The surface covered by this nanobody, on a bacterial HD/PDEase domain-containing protein, was made up of several helices and neighbouring loops. It presented a mixture of charged side chains, aromatic rings and exposed backbone.

Target sequence: MLSERFTAALTYATELHAKQVRKGSGVPYIAHLLGVTSIALEHGANEDEAIASLLHDAIEDQGGAATRAEIRQRFGENVTAIVDACTDADTTPKPPWKQRKQAYIAHIPTASPSVLLVSAADKLYNAQSILRDYRIVGETLWQRFQGGRTGTLWYYRALVDAFNKTKVTPLVEELERVVLELEMLTNHKK

Starting nanobody sequence: QVQLVESGGGLVQPGGSLRLSCAASGFTFSKHAMTWVRQAPGKGPEWIADIFGSFSSYRDDSTKGRFTISRDNAKNTLYLQMTSLKPEDTALYYCTAGSSDNDYPGPGEPYRGPGTQVTVSS

Computed backbone of the complex, before any changes:
Amino acid sequence: MLSERFTAALTYATELHAKQVRKGSGVPYIAHLLGVTSIALEHGANEDEAIASLLHDAIEDQGGAATRAEIRQRFGENVTAIVDACTDADTTPKPPWKQRKQAYIAHIPTASPSVLLVSAADKLYNAQSILRDYRIVGETLWQRFQGGRTGTLWYYRALVDAFNKTKVTPLVEELERVVLELEMLTNHKK
Amino acid sequence: QVQLVESGGGLVQPGGSLRLSCAASGFTFSKHAMTWVRQAPGKGPEWIADIFGSFSSYRDDSTKGRFTISRDNAKNTLYLQMTSLKPEDTALYYCTAGSSDNDYPGPGEPYRGPGTQVTVSS
């Protein structure tokens, strides 16, 4: 069951990301965090995992070491460890995109069950958003991504393969269904 | 400051060939997917092809058969080799750079150049 710790995390995440939007859409960033947390909870997340889902972008997006210290103080070491493992860059400047994504994928086989749950929930939410937008704008979607069409499709297929090698779960099966649909749509060209 | 400048367009007869270039500056060219897009008068933008590292993709098999996307990272230059040109290829061709490193960027503004006109007419 969720306690006042979760309420505090929700308030903190809302305040921390208050002026942040999903790029392009203008949708308040909290919508992404709520969506990921909802997926994680429906797949059996405990309270620490749910809090980590709310905060999974906080270190990367909102202040690095200072934000990490605040998360540790407020929510403890276990939440902080999960958020750290979900962070693919906390340095400035960030490593190149492909290098960061390859490192993230390479981490998956050694990730804890909690990290796998939160990470897969995050990637499912993002894959669903990509599929939705592809259906609206088609191939022009790919202009938005640093990795383009080929890089983006490679990344999501590599993620699914890595998750499946560690543990096959209903969540990862759903992620693979979404990725497969995107692959099928992009391969059925005019 | 990011800058993309296309060149190599012009008037060409059906069946002819052109090589478009896109000179890039103001960012680390080799780290970004680069895209060719065209827009004919009265039509929406049409994504043609992109290239990321050594990987390329094309709108369809017909485009892949006539157009070749390539890049020279040492010269910060993107290319589109077009052959067997048809009147329906007449359009403004411009390049874009994929700028978002997020797993899901919205429809934000990619960097683009002003474009180079390709006119295929007898």

All structures and outcomes below were computed, and none was tested at the bench. Residues were numbered sequentially along each chain, without an antibody numbering scheme. Each variant was compared with the parent sequence, meaning the best design up to that point, and only an improvement was carried forward.

## Variant G98M

Gly98, in the binder's CDR3, lay in slight contact with target Gln143, Phe145 and Gln146. With G98M, the binder was predicted to bind far less readily. No reliable pose emerged, but a long methionine side chain probably lacked room so close to the target.

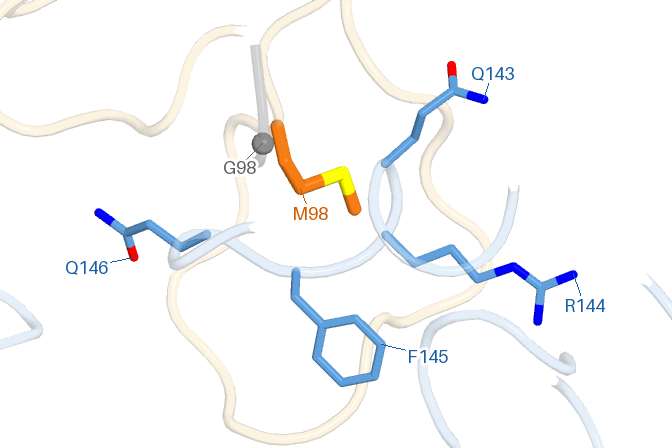
G98M near target Gln143, Arg144, Phe145 and Gln146, with the old side chain gray, the new one orange and target residues blue. Here and below, any dashes link polar atoms that lie close in one sampled model; the text goes by what most predictions agree on, which may be fewer bonds.

## Variant Y104F

Tyr104 in CDR3 rested against target Arg22, Asn126, Ser129, Ile130 and Asp133, and hydrogen-bonded to Arg132 and Asp133. The Y104F variant was expected to bind about as well as the parent sequence. The phenylalanine settled against target Tyr29 instead, while binder Ser100 and Asn102 gained contact with target Phe145. This alternative packing may have offset the lost bonds.

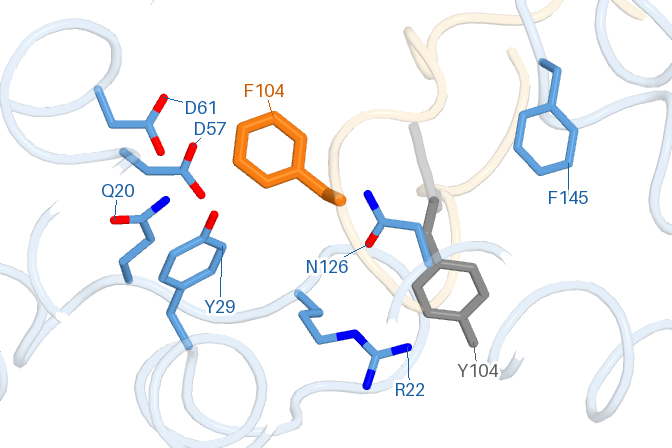
Y104F with target Arg22, Tyr29, Asn126 and Phe145.

## Variant S100F and D101Q

In CDR3, Ser100 paired its backbone with those of target Arg144 and Gln146, while Asp101 formed salt bridges with target Lys94 and Arg100. The variant carrying S100F and D101Q was modelled as a severely compromised binder. It could not be placed with confidence. Crowding by the new ring was plausible, although neither change was tested alone.

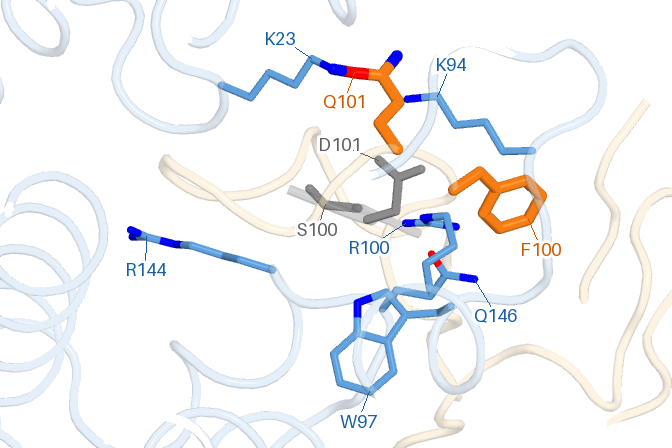
S100F and D101Q with target Lys94, Arg100, Arg144 and Gln146.

## Variant F52N

Phe52 in CDR2 lay against target Trp97, Gly147 and Gly151. The F52N change sharply reduced predicted affinity and left no dependable pose. Glycines expose backbone on which a flat ring can rest, and a small, polar asparagine probably covered that surface and the tryptophan poorly.

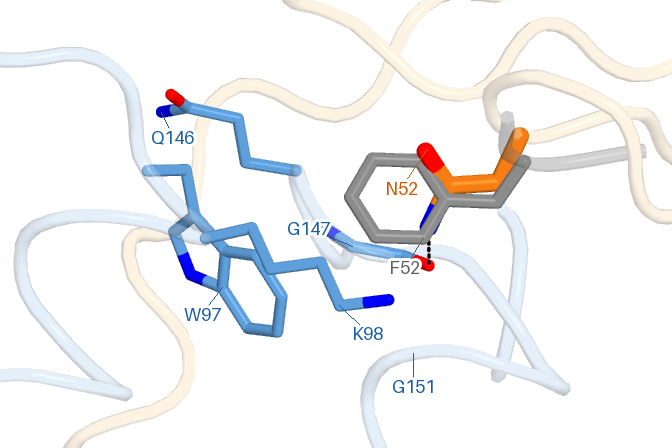
F52N beside target Trp97, Gly147 and Gly151.

## Variant S100T and G106V

Binder Ser100 made backbone hydrogen bonds with target Arg144 and Gln146, and Gly106, further along CDR3, made them with target Lys23 and Arg144. What S100T and G106V did to predicted binding was leave it much as it was. The threonine kept the backbone pairing, added a bond to target Arg144 and touched Phe145, whereas the valine found no stable partner. Gains and losses may have cancelled.

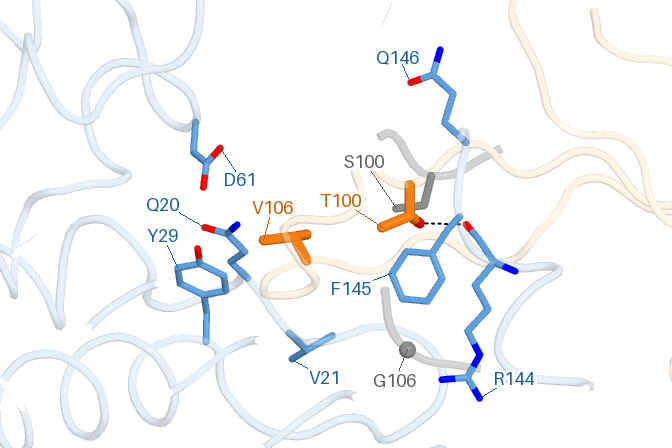
S100T and G106V with target Tyr29, Arg144, Phe145 and Gln146.

## Variant S57L

Ser57 in CDR2 only grazed target Arg149 and Thr150. S57L greatly weakened computed binding, and no trustworthy pose was found. The serine's sparse contacts did not explain so large a loss, though leucine may have been too bulky there.

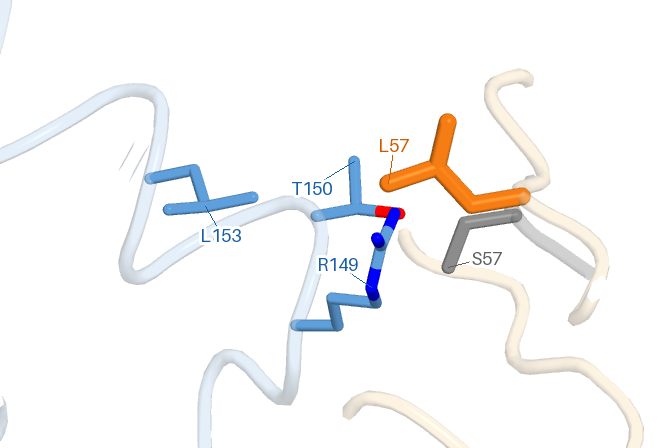
S57L near target Arg149, Thr150 and Leu153.

## Variant S99T and N102G

In CDR3, Ser99 brushed target Gln143, Arg144 and Gln146, and Asn102 brushed target Lys23 and Phe145. With S99T and N102G, the binder was predicted to bind far more readily, and both changes entered the parent sequence.

Thr99 paired its backbone with that of target Arg144, while Gly102 lightly touched target Trp97. Binder Asp103 gained a hydrogen bond to target Tyr155, and target Arg144 traded its bond with binder Gly106 for packing against Pro110. Branched threonine favors an extended backbone and glycine permits tight turns, so either or both may have helped the loop fit.

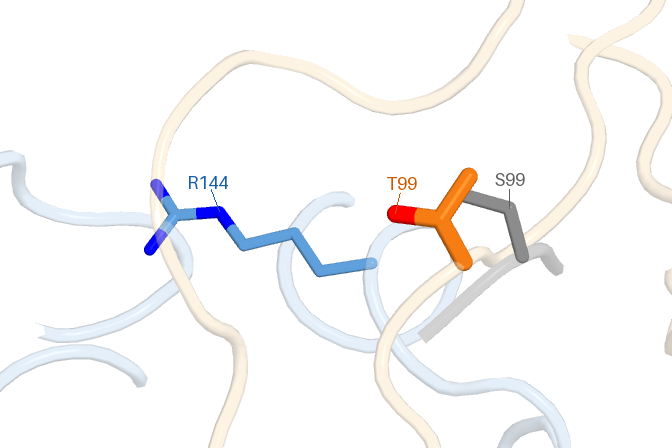
S99T beside target Arg144.

## Variant D50G and G98I

Asp50 in CDR2 hydrogen-bonded to the backbone of target Arg149, and binder Gly98 skimmed the target from Gln143 to Gln146. The variant with D50G and G98I was expected to bind much less avidly than the parent sequence. Its pose was uncertain. Crowding at position 98 would agree with G98M, but removing the aspartate could also have contributed.

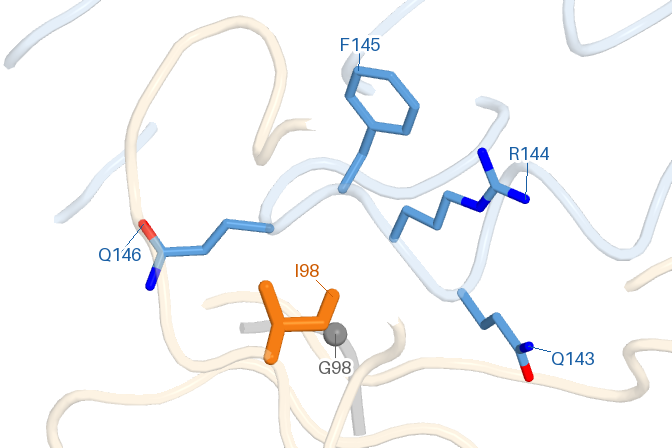
G98I with target Gln143, Arg144, Phe145 and Gln146.

## Variant G98D

Binder Gly98 again began in light contact with target Gln143 through Gln146. Variant G98D behaved in the predictions as a badly compromised binder. The aspartate formed a salt bridge with target Lys23 and pressed against Arg144 and Phe145, but binder Thr99 and Ser100 lost their backbone pairing with Arg144, and binder Lys31 lost its bond to target Gln146. A side chain here apparently displaced the loop, at a cost the salt bridge could not repay.

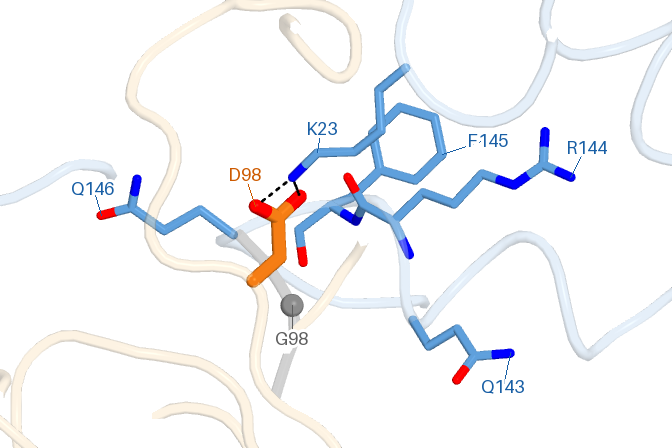
G98D with target Lys23, Arg144, Phe145 and Gln146.

## Variant P107D

Pro107 in CDR3 leaned on target Lys23. The P107D change essentially spared predicted affinity. The aspartate made only glancing contact with target Arg22 and Lys23, forming no salt bridge despite their positive charges. This side chain probably contributed little to the interface.

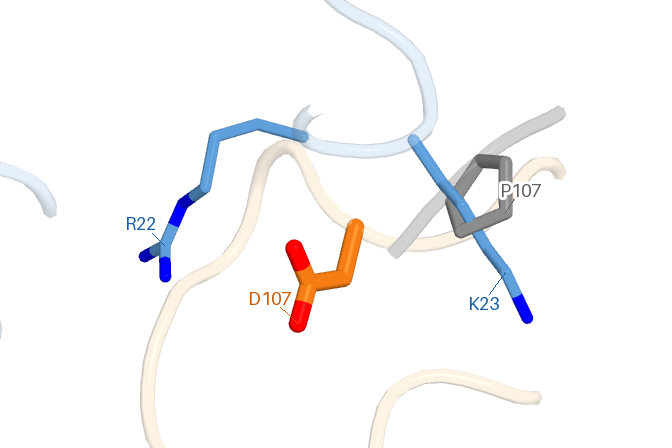
P107D near target Arg22 and Lys23, with the old binder overlaid on the new pose.

## Variant D103E and Y104M

Binder Asp103 formed salt bridges with target Lys101 and Lys123 and hydrogen bonds with Tyr155 and Tyr156, while binder Tyr104 lay against target Arg22, Asn126 and Ser129. The computed effect of D103E and Y104M was to leave binding about where it stood. Glutamate kept the salt bridges and the bond to Tyr155, and methionine met target Arg22 and His32. Preserving the negative charge was probably enough, and the neighbouring ring appeared dispensable.

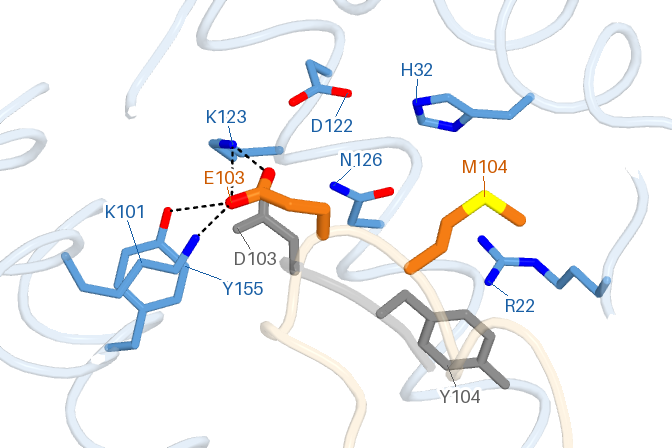
D103E and Y104M with target Arg22, His32, Lys101, Lys123 and Tyr155.

## Variant D101F

Binder Asp101 held a salt bridge with target Arg100. D101F markedly weakened predicted binding. The phenylalanine rested on target Gln146, the salt bridge disappeared, and binder Pro110 lost contact with target Arg144. A large nonpolar ring was probably a poor match for these charged surroundings.

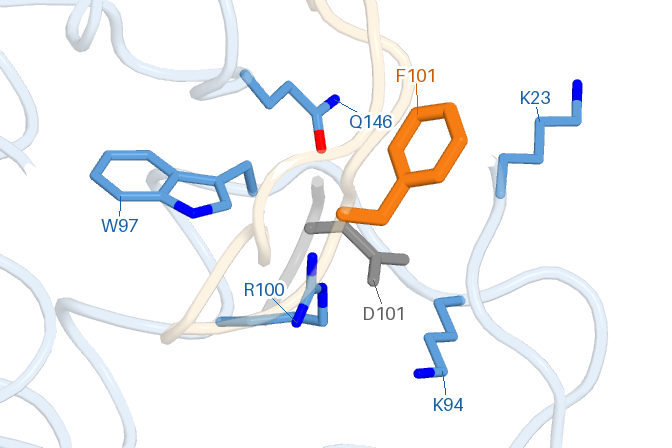
D101F with target Lys94, Trp97, Arg100 and Gln146.

## Variant K31D

Lys31 in CDR1 bonded to target Gln146 through its backbone alone. Once it carried K31D, the binder was expected to bind much more readily, and the change joined the parent sequence. Asp31 retained that bond, added hydrogen bonds to target Gln146 and the backbone of Trp97, and nestled against Pro96 and Trp97. A short hydrogen-bond acceptor seemed to suit this site, and nearby target Lys94 and Lys98 may also have favored the reversed charge.

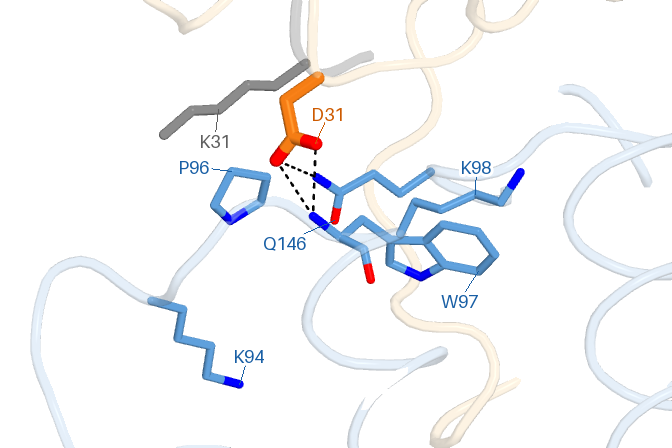
K31D with target Lys94, Pro96, Trp97, Lys98 and Gln146.

## Variant G102D and P107R

Binder Gly102 made a backbone hydrogen bond to target Tyr156, while binder Pro107 paired with the backbone of target Ser25 and touched Arg144. The variant with G102D and P107R was predicted to bind about as well as the parent sequence. Asp102 formed salt bridges with target Lys101 and Lys123 as binder Asp103 lost them, and Arg107 merely brushed target Lys23 and Gly24. One acid had apparently replaced another in the same role.

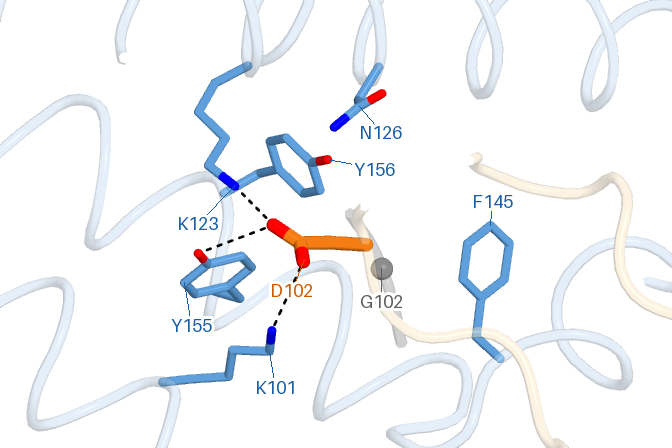
G102D with target Lys101, Lys123, Asn126, Tyr155 and Tyr156.

## Variant D31Y and F52V

Binder Asp31 engaged target Pro96, Trp97 and Gln146, and binder Phe52 covered target Trp97 and Gly147. The variant combining D31Y and F52V was modelled as a far poorer binder. Tyr31 kept only the contact with Pro96, and Val52 scarcely reached target Gly147 and Gly148. Both positions had let go of target Trp97, a plausible cause, although their shares of the loss could not be separated.

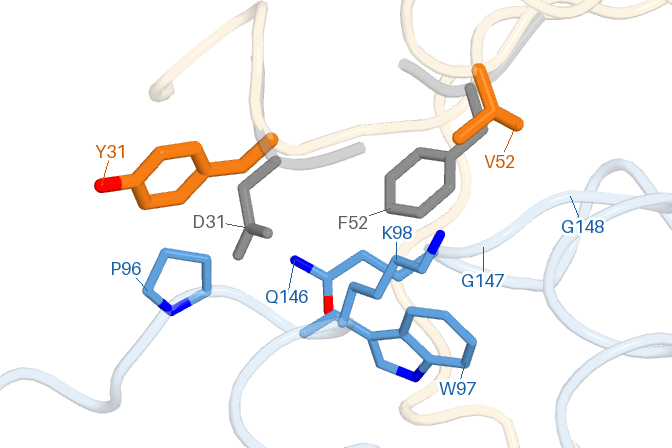
D31Y and F52V with target Pro96, Trp97, Gln146 and Gly147.

## Variant T99D and D101Q

Binder Thr99 paired with the backbone of target Arg144. Binder Asp101 now formed salt bridges with target Arg100 and Lys101, but also lay near the target's acidic Glu60 and Asp88. Together, T99D and D101Q largely spared computed affinity. Asp99 preserved the backbone pairing, Gln101 hydrogen-bonded to target Arg100 and Gln146, and binder Gly98 gained a backbone bond with target Gln143. New hydrogen bonds and reduced repulsion may have compensated for the salt bridges.

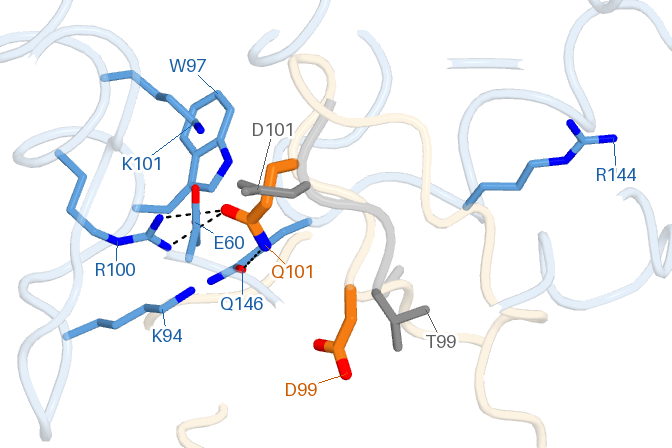
T99D and D101Q with target Glu60, Arg100, Lys101, Arg144 and Gln146.

## Variant G106V and P107Y

Binder Gly106 was in faint contact with target Lys23, Asp133 and Arg144, and binder Pro107 met target Ser25 and Arg144. What G106V and P107Y did to modelled binding was leave it roughly intact. Both new residues only skimmed target Arg22 and Lys23, suggesting that this part of CDR3 had room for bulk and that its former contacts were expendable.

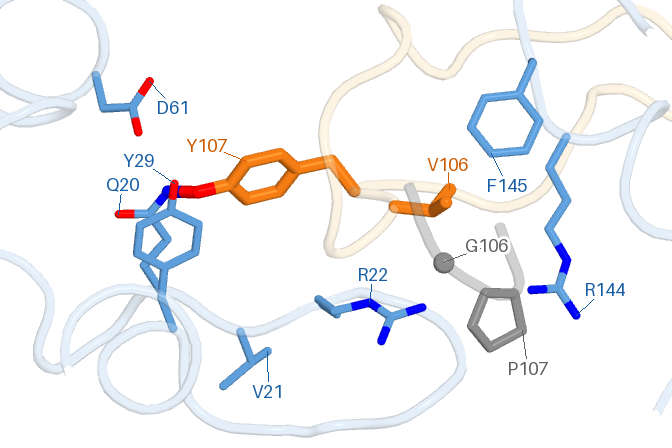
G106V and P107Y with target Arg22, Tyr29 and Arg144, the old binder overlaid on the new pose.

## Variant F52Y and P107G

Binder Phe52 rested on target Trp97 and Gly147, and binder Pro107 contacted target Ser25 and Arg144. F52Y with P107G left predicted binding about unchanged. Tyr52 kept the ring's contacts, reached target Lys98 and Gln146, and hydrogen-bonded to the Lys98 backbone, while Gly107 paired with the backbone of target Gly24. Keeping an aromatic ring probably preserved the fit, but the extra contacts brought no clear benefit.

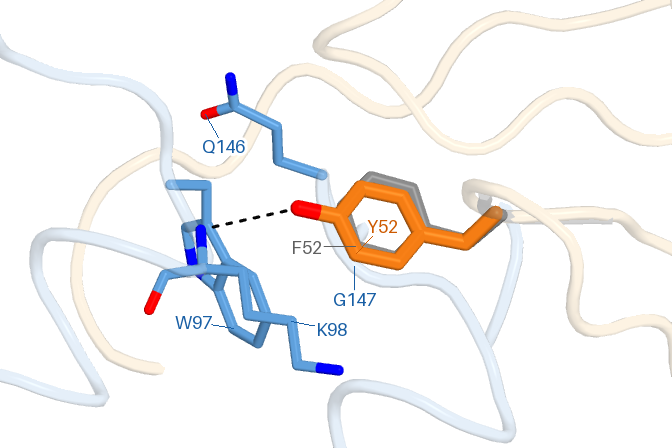
F52Y with target Trp97, Lys98, Gln146 and Gly147.

## The resulting design

The best design overall carried K31D, S99T and N102G, and was predicted to bind far better than the starting nanobody.

Final sequence: QVQLVESGGGLVQPGGSLRLSCAASGFTFSDHAMTWVRQAPGKGPEWIADIFGSFSSYRDDSTKGRFTISRDNAKNTLYLQMTSLKPEDTALYYCTAGTSDGDYPGPGEPYRGPGTQVTVSS

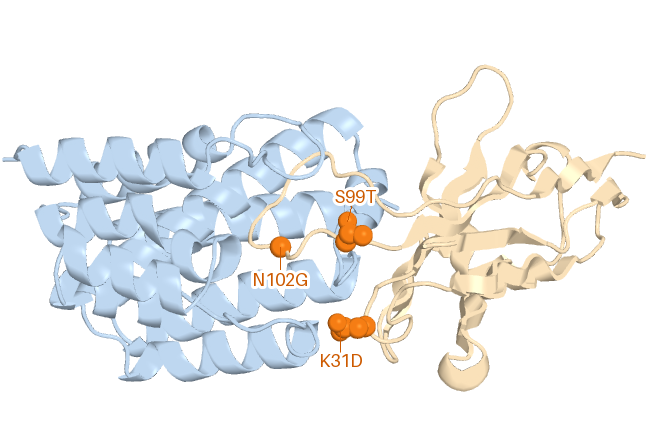
The whole final complex, with the target pale blue, the binder pale orange and the side chains that differ from the start as orange spheres.

The predictions favored a binder that laid its backbone closely along target Gln143 to Gln146, paired through binder Ala33, Thr99 and Ser100. That arrangement appeared to need glycine at binder position 98. Threonine at 99 with glycine at 102 was favored as a pair, though each position later accepted aspartate. Alongside, framework Trp47 covered target Glu139, Thr140, Trp142 and Arg149, but was never varied.

Around target Trp97, the predictions favored aspartate at binder position 31 and an aromatic ring at 52. They also favored an acidic or neutral polar side chain at binder 101, facing target Arg100, and an acid at binder 102 or 103 for target Lys101 and Lys123, with no gain from having both. Binder positions 104, 106 and 107 tolerated the replacements tried. The changes to avoid, on these predictions, were a side chain at 98, leucine at 57, phenylalanine at 101 and loss of the ring at 52. Large rings at 31 and 100 were also suspect, although they were seen only in combination with other changes.